# Designing a minibinder against a PEP-utilising enzyme mobile domain-containing protein

The target is a PEP-utilising enzyme mobile domain-containing protein from the Patescibacteria group.

Target sequence: MGNKVLLKGTGASPGIVRGIVRLVKFQEEVEMLSQGEILVTSFINPDFVSSIKRNPKISGIITDKGGATCHAAIIAREFKISYIAGAAGATKRLKNNLEVIIDGGKGIIYEAPQ

Starting binder: SVSKELKKLAKKMYKNGPSEETIEEAIKVFKRYDVDSISEVEKMIHYLVMMEEILEELSEDDIPKLPEYLKFVDEKLEKYERRLERLEREAA

Modelled complex:
């Protein structure tokens, strides 16, 4: 990948995907996301996990906190959703509507070519 | 439930801006409950992280007790993060 690295975290669920950042604070917003969108939030609790299960078409997940063994990572792997956990500062550094490429295996977030 | 109570407060704070009153109310909820299941601990961590984010955007000039609120949130986060680690280890 020749693209600029924006941020790194822990690879929690593999997959290289291109998508649009959606900063989310509440779990009901997850159910409004479309395919091609990447869920970005601080931490995923069981209510978020339930919402992800009801809307598994999202392309990826990035969280500020969490790790490869958390409940959210297990669910992401089951649904084949690319997930980068523990990407400190992701919710502050990734702007809503930013297009990114993420590698959920390596835990790397790249700026996508325009 | 504790989760619903905290979610309502968090939405109020994001919509209308936090106040000492809403911050203190949230702190009372965090103090009232001491949860010990993976599900409930994850919910507590979620809302503590949101509270930390809200507080980090505030100024001590506007909220004089801000240092006390940040200390409380930091201590509760450390407590529940350690508890989550233990609970997950025991379930493995």
């Amino acid at each position: 990948m020749g693209n600029k690295v924006l941020l790194k975290g822990t690879g929690a669920s593999p997959g290289i995907v291109r998508g649009i950042v959606r900063l989310v604070k509440f779990q009901e917003e997850v159910e409004m996301l479309s395919q091609g969108e990447i869920l970005v939030t601080s931490f995923i609790n069981p209510d978020f996990v339930s919402s992800i299960k009801r809307n598994p078409k999202i392309s990826g997940i990035i969280t500020d906190k969490g790790g490869a063994t958390c409940h959210a990572a297990i669910i992401a792997r089951e649904f084949k959703i690319s997930y980068i956990a523990g990407a400190a500062g992701a919710t502050k550094r990734l702007k809503n509507n930013l297009e990114v490429i993420i590698d959920g295996g390596k835990g790397i977030i790249y700026e996508a070519p325009q | 439930s504790v989760s619903k109570e905290l979610k309502k407060l968090a939405k109020k704070m994001y919509k209308n801006g936090p106040s000492e009153e809403t911050i203190e109310e949230a702190i009372k909820v965090f103090k009232r409950y001491d949860v010990d299941s993976i599900s409930e601990v994850e919910k507590m961590i979620h809302y503590l992280v949101m509270m930390e984010e809200i507080l980090e955007e505030l100024s001590e000039d506007d909220i004089p007790k801000l240092p006390e609120y940040l200390k409380f949130v930091d201590e509760k986060l450390e407590k529940y993060e350690r508890r989550l680690e233990r609970l997950e280890r025991e379930a493995a």

All structures and binding outcomes described here are computed, not measured.

## Candidate 1: S39D, E42M, K43N

In binder helix 3, Ser39 grazes target Pro46, Glu42 rests against target Phe43 and Pro46, and Lys43 against target Asn45 and Pro46. With all three replaced, predicted affinity rises sharply, and this becomes the working design.

Asp39 settles against target Pro46, Met42 adds contacts with target Asn45 and His71, and Asn43 hydrogen-bonds to target Asn45. Methionine probably suits the nonpolar phenylalanine and proline rings better than glutamate, although no change is tested alone.

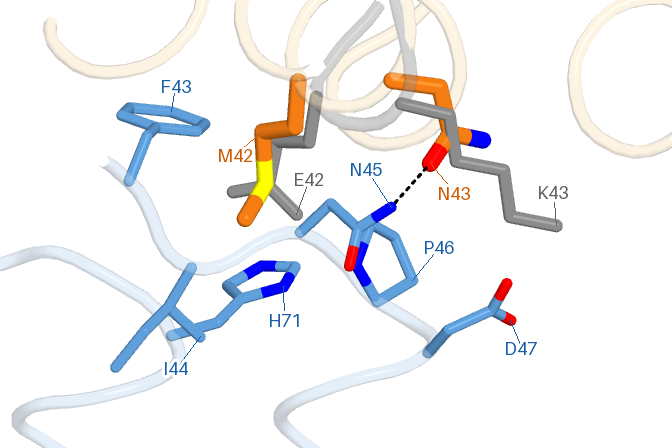
E42M and K43N, with old side chains gray, new ones orange, and target residues including Phe43, Asn45 and Pro46 blue. Throughout, dashed lines are the polar contacts of just the one model drawn; only those that persist from model to model count as bonds in the text.

## Candidate 2: I38Q, E53Y, E81Q

Binder Ile38 has no lasting target contact. Glu53 pairs with target Lys25 and hydrogen-bonds to target Ser42, while Glu81 pairs with target Lys65. The changes are predicted to be severely damaging.

No reliable binding arrangement emerges, possibly because both salt bridges are removed together.

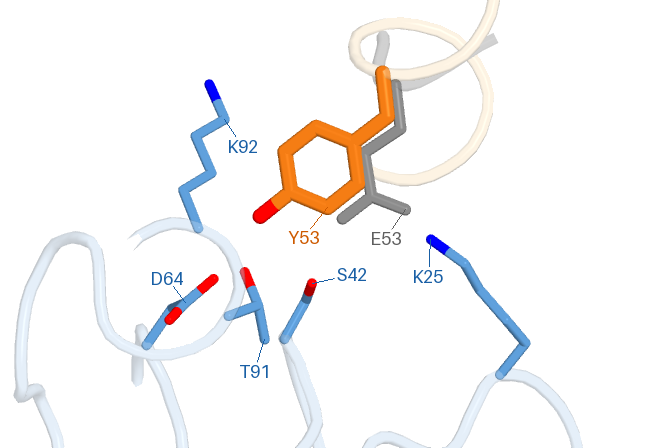
E53Y overlaid on the earlier design's pose, near target Lys25, Ser42 and Asp64.

## Candidate 3: H46S, E81Q

Binder His46 hydrogen-bonds to the target's Phe43 backbone and touches its Asn45 and Phe48; Glu81 pairs with target Lys65. This candidate comes out behind in the prediction.

Ser46 hydrogen-bonds to target Asn45 but loses the other contacts, and neutral Gln81 hardly reaches target Lys65. The missing salt bridge is a plausible cause.

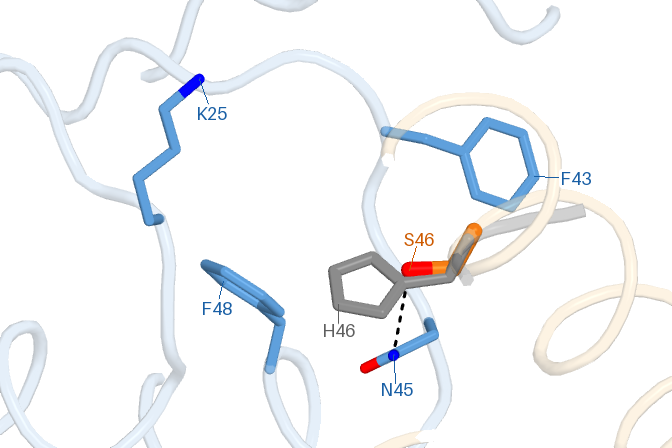
H46S beside target Phe43, Asn45 and Phe48.

## Candidate 4: Y14V, I45V, E56D

Binder Tyr14 lies against target Lys25 and Phe26, Ile45 touches target Phe43, and Glu56 pairs with target Lys92. Shortening all three is expected to reduce affinity.

Val45 retains its contact, but Val14 reaches only target Phe26 and Asp56 scarcely meets target Lys92. Binder Glu53 also loses its salt bridge. Insufficient reach may explain the decline.

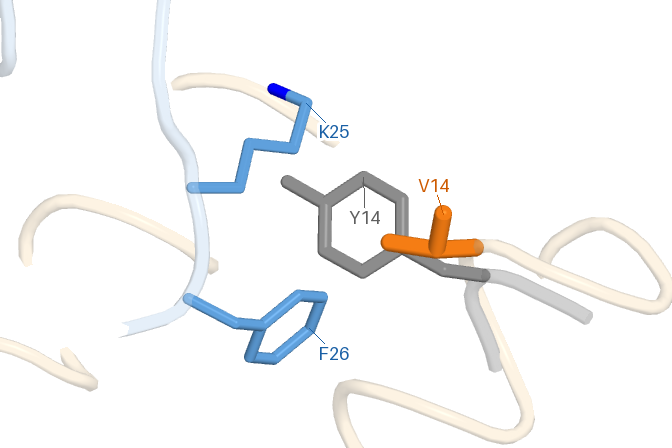
Y14V beside target Lys25 and Phe26.

## Candidate 5: A10M, N43Y

Ala10, in binder helix 1, touches target Phe26; Asn43 hydrogen-bonds to target Asn45 and touches target Pro46. The candidate comes out ahead in the prediction and becomes the working design.

Met10 stays against target Phe26. Tyr43 spans target Asn45, Pro46 and Asp47, hydrogen-bonding to the last. Binder His46 gains a hydrogen bond to target Asn45, while Glu53 loses one to target Ser42. Tyrosine plausibly fits because it combines a broad ring with a polar tip, though Met10 may contribute too.

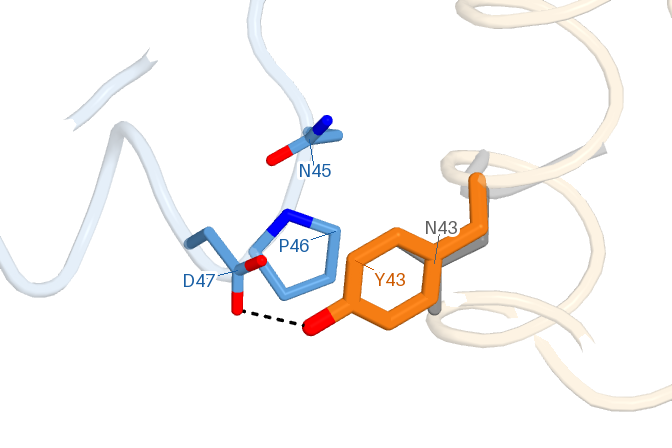
N43Y beside target Asn45, Pro46 and Asp47.

## Candidate 6: M42Y, H46Y, E56D

Binder Met42 covers target Phe43, Asn45 and Pro46; His46 hydrogen-bonds to the target's Asn45 and Phe43 backbone; Glu56 pairs with target Lys92. Predicted affinity falls.

Both tyrosines preserve the packing, but Tyr46 hydrogen-bonds to the target's Lys25 backbone instead, and Asp56 loses contact. The broken salt bridge may be part of the cost.

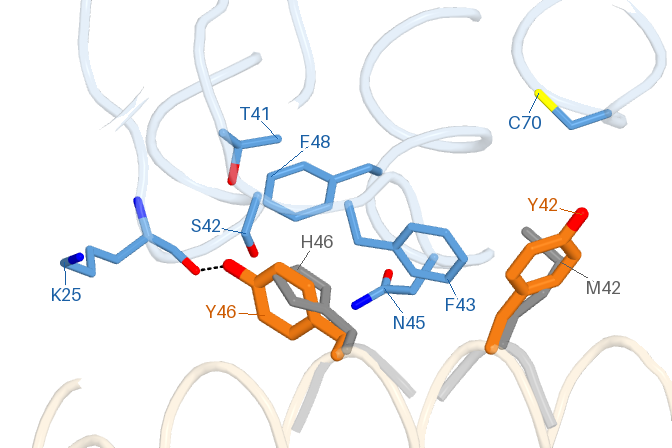
H46Y and M42Y among target Lys25, Phe43, Asn45 and Phe48.

## Candidate 7: Y43L, L84T, E88G

Binder Tyr43 spans target Asn45 to Asp47. In helix 4, Leu84 grazes target Phe43, and Glu88 grazes target Cys70 and His71. The prediction puts this candidate far behind.

Its placement on the target is uncertain. Leucine cannot supply tyrosine's hydrogen bond, and threonine and glycine may weaken helix 4.

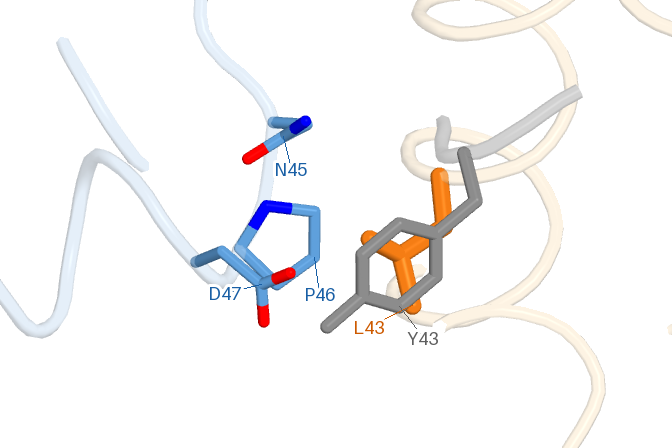
Y43L with target Asn45, Pro46 and Asp47.

## Candidate 8: E53T, E81Y

Binder Glu53 pairs with target Lys25, though it also sits near the like-charged target Asp64. Glu81 pairs with target Lys65. Replacing both is predicted to be damaging.

Thr53 only brushes target Lys92, and Tyr81 rests on target Gly66. Binder Glu52 takes over the pairing with target Lys65, apparently without making up for the lost salt bridges.

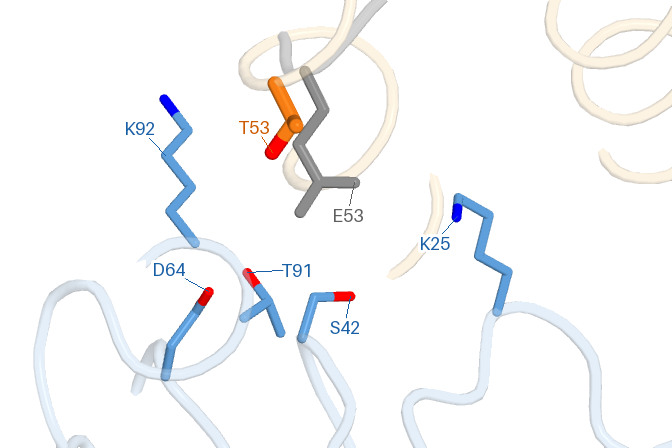
E53T near target Lys25, Asp64 and Lys92.

## Candidate 9: Y14Q, H46W, L84V

Binder Tyr14 touches target Lys25 and Phe26, His46 nestles among target Phe43, Asn45 and Phe48, and Leu84 grazes target Phe43. Predicted affinity falls steeply.

Without a dependable model of the complex, the cause is unclear. Tryptophan may be too bulky here, and glutamine gives up an aromatic face.

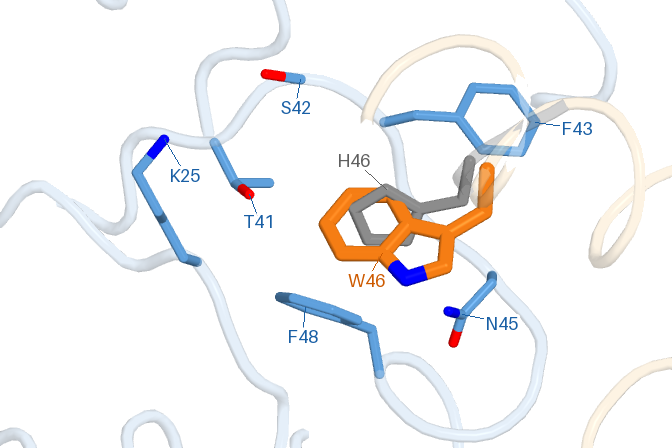
H46W among target Phe43, Asn45 and Phe48.

## Candidate 10: M42W, Y43G, V49Q

Binder Met42 and Tyr43 together cover target Phe43 and Asn45 to Asp47, while Val49 touches target Lys65. These changes are expected to reduce affinity greatly.

No convincing bound structure results. Glycine removes the ring and tends to destabilize helices, and the neighboring tryptophan may crowd the interface.

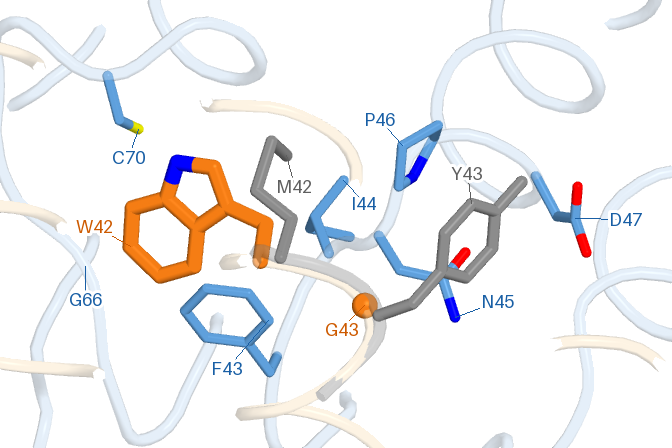
M42W and Y43G overlaid on the earlier design's pose, near target Phe43 to Asp47.

## Candidate 11: K7R, M42L, H46I

Binder Lys7 touches the target's Phe26, hydrogen-bonds to its Gln27 and pairs with its Glu28. Met42 and His46 both meet target Phe43 and Asn45. The candidate comes out far behind in the prediction.

Its contacts cannot be assigned reliably. Isoleucine has no side-chain hydrogen bonding, and two branched residues may fit this target loop poorly.

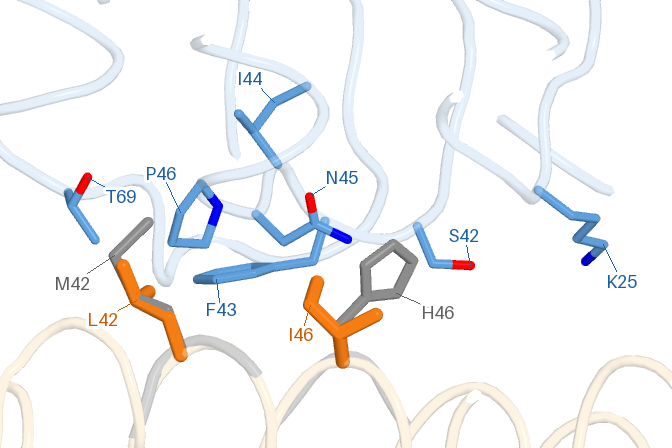
H46I and M42L near target Phe43, Asn45 and Pro46.

## Candidate 12: K7H, V29I, H46S

Binder Lys7 engages target Phe26 to Glu28, Val29 in helix 2 has no lasting target contact, and His46 meets target Phe43, Asn45 and Phe48. Predicted affinity is about level, and the working design stays.

His7 touches target Phe26 and hydrogen-bonds to target Gln27 and Glu28. Ser46 bonds to target Asn45, and Glu53 regains target Ser42. Serine's apparent acceptability suggests that E81Q hurt candidate 3, although the backgrounds differ.

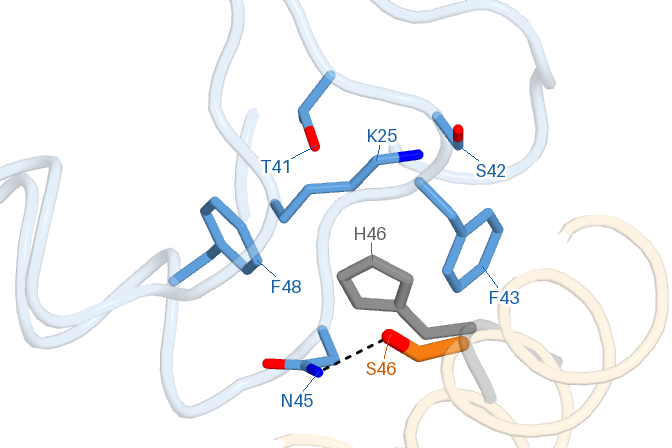
H46S with target Ser42, Phe43, Asn45 and Phe48.

## Candidate 13: H46Y, Y47F, E56R

Binder His46 hydrogen-bonds to target Phe43 and Asn45, Tyr47 brushes target Asn45 and Asp47, and Glu56 pairs with target Lys92. The combination is predicted to be damaging.

Tyr46 again bonds to the target's Lys25 backbone, while Phe47 and Arg56 hold no lasting contact. Arginine probably suits the nearby lysine poorly, since both are positive.

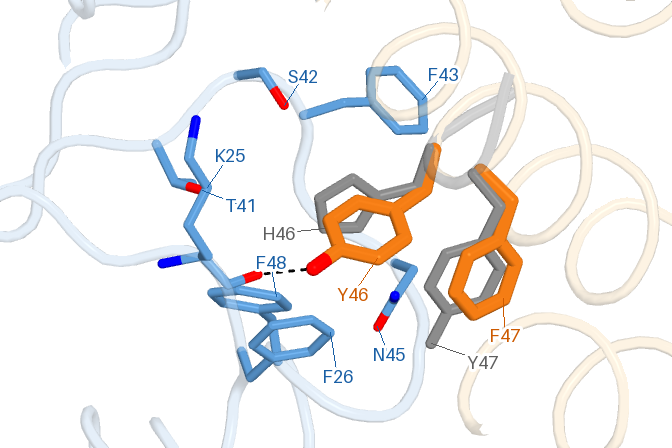
H46Y and Y47F near target Lys25, Phe43, Asn45 and Phe48.

## Candidate 14: K7W, Y43T

Binder Lys7 engages target Phe26 to Glu28, and Tyr43 covers target Asn45 to Asp47. A large fall in predicted affinity follows.

Trp7 retains target Phe26 and Glu28, but without the salt bridge. Thr43 only skims target Asn45 and Pro46, and binder His46 loses its bond to target Asn45. Looser packing along helix 3 is a likely contributor.

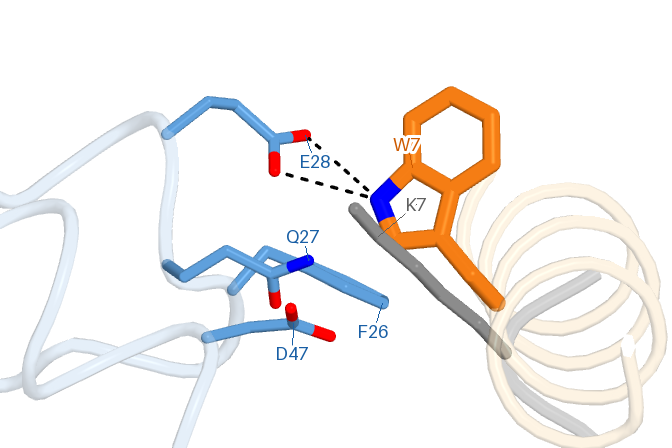
K7W beside target Phe26, Gln27 and Glu28.

## Candidate 15: H46S, M50L, E53D

Binder His46 meets target Phe43, Asn45 and Phe48, Met50 lies against target Lys25 and Phe26, and Glu53 pairs with target Lys25. The changes are predicted to be tolerated, with no clear gain, and are not kept.

Ser46 bonds to target Asn45, Leu50 preserves methionine's contacts, and Asp53 switches to target Lys92. One salt bridge may compensate for the other.

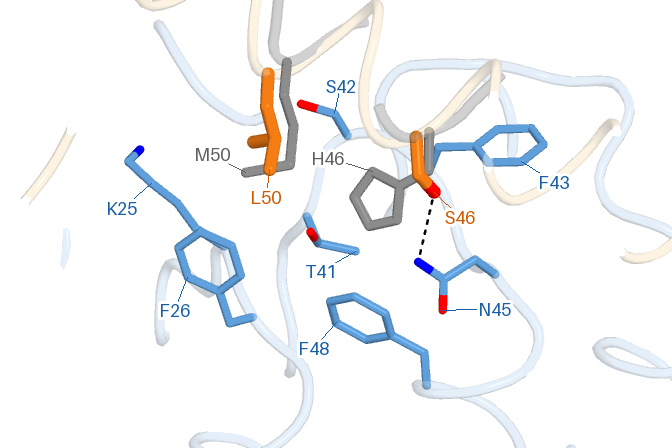
H46S and M50L near target Lys25, Phe26 and Asn45.

## Candidate 16: V49A, M50L, E57D

Binder Val49 touches target Lys65, Met50 touches target Lys25 and Phe26, and Glu57 has no steady target partner. This set is expected to enhance affinity and enters the working design.

Ala49 and Leu50 keep the same partners, and Asp57 still has none. Elsewhere, binder Glu52 pairs with target Lys65, Leu77 rests against that lysine, and His46 bonds to the target's Lys25 backbone. The smaller alanine may let its neighbors approach, but its effect is not isolated.

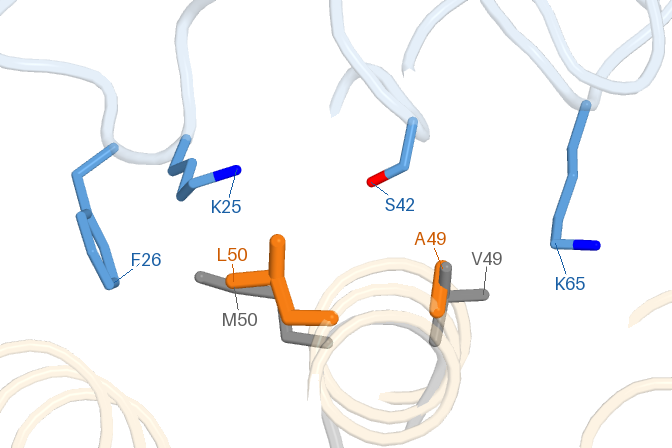
M50L and V49A beside target Lys25, Phe26 and Lys65.

## Candidate 17: K11Q, M42Y, H46A

Binder Lys11 touches target Phe26 and pairs with target Glu28. Met42 covers target Phe43, Asn45 and Pro46, and His46 hydrogen-bonds to target Lys25 and Asn45. The candidate comes out behind in the prediction.

Tyr42 gains a bond to the target's His71 backbone, but Ala46 loses histidine's hydrogen bonds, and the salt bridges from binder positions 11 and 56 disappear. These losses probably outweigh the gains.

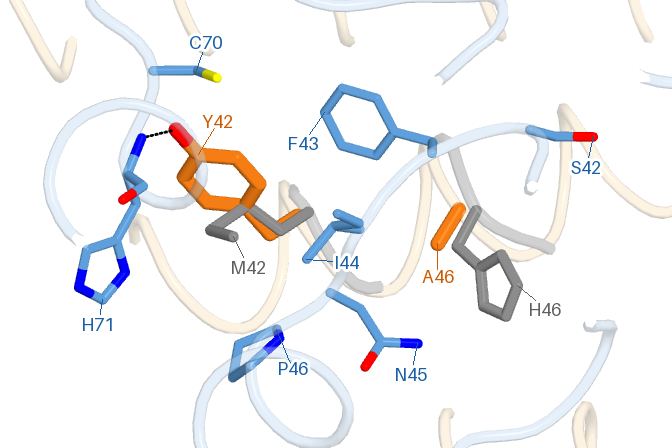
M42Y and H46A near target Phe43, Asn45 and His71.

## Candidate 18: K11Y, Y14L, M42L

Binder Lys11 meets target Phe26 and Glu28, Tyr14 meets target Lys25 and Phe26, and Met42 covers target Phe43, Asn45 and Pro46. Predicted affinity falls.

Leu14 keeps both partners, but Tyr11 loses target Glu28 and Leu42 loses target Asn45. Binder Glu56 also parts from target Lys92, so weaker charge pairing may again be responsible.

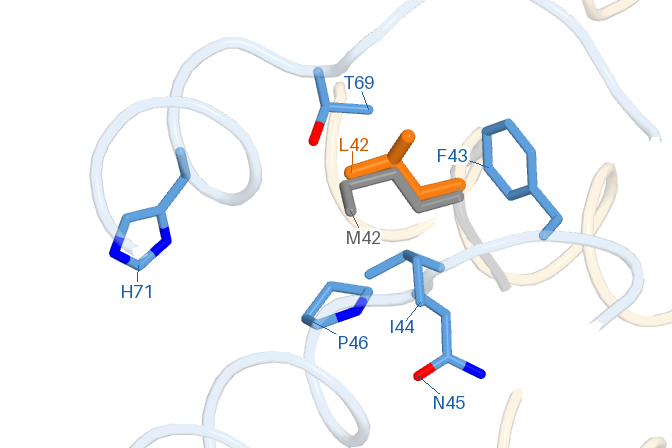
M42L beside target Phe43, Asn45 and Pro46.

## Candidate 19: M42Y, E56D, L77I

Binder Met42 covers target Phe43, Asn45 and Pro46, Glu56 pairs with target Lys92, and Leu77 touches target Lys65. The changes are expected to reduce affinity.

Asp56 and Ile77 preserve their contacts. Tyr42 loses target Pro46, and binder His46 trades its bond to target Asn45 for one to the target's Phe43 backbone, suggesting that the rigid ring fits less well than flexible methionine.

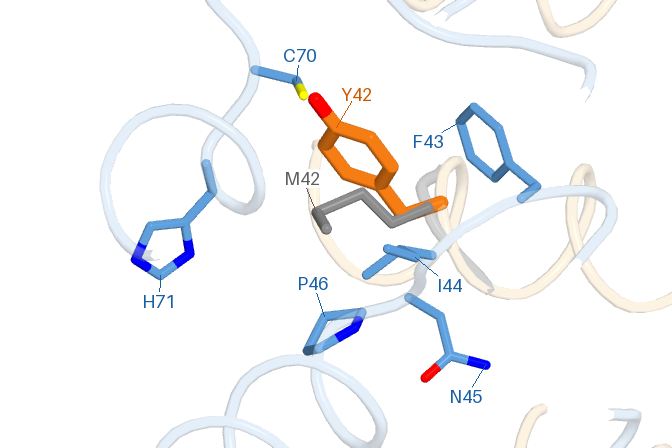
M42Y with target Phe43, Asn45 and Pro46.

## The final design and what the target favors

Candidate 16 is the best design, far ahead of the start in the prediction and with a confidently modelled interface. It carries A10M, S39D, E42M, K43Y, V49A, M50L and E57D.

Final sequence: SVSKELKKLMKKMYKNGPSEETIEEAIKVFKRYDVDSIDEVMYMIHYLALMEEILEDLSEDDIPKLPEYLKFVDEKLEKYERRLERLEREAA

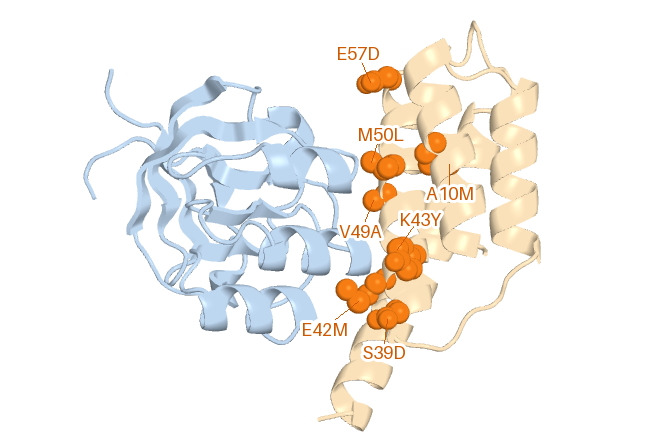
The final complex, with the target pale blue, the binder pale orange, and side chains that differ from the start as orange spheres.

Against the target's Phe43 to Phe48 stretch, the predictions favor flexible, nonpolar Met42 and aromatic, hydrogen-bonding Tyr43 on the binder. Every candidate that replaces either falls behind, though always alongside other changes. Binder position 46 appears to need a hydrogen bond to target Asn45, which histidine or serine can supply.

Around target Phe26, the favored binder packs Met10, Tyr14 and Leu50, with Lys7 and Lys11 pairing with target Glu28. Acidic binder residues meet the target's lysines: Glu53 at Lys25, Glu56 at Lys92, and Glu52 and Glu81 at Lys65, beside a small binder residue at position 49.

The predictions argue against removing these charge pairs without a polar substitute, placing aromatic or branched side chains at binder position 42, shrinking Tyr43, or putting larger rings or purely nonpolar side chains at binder position 46.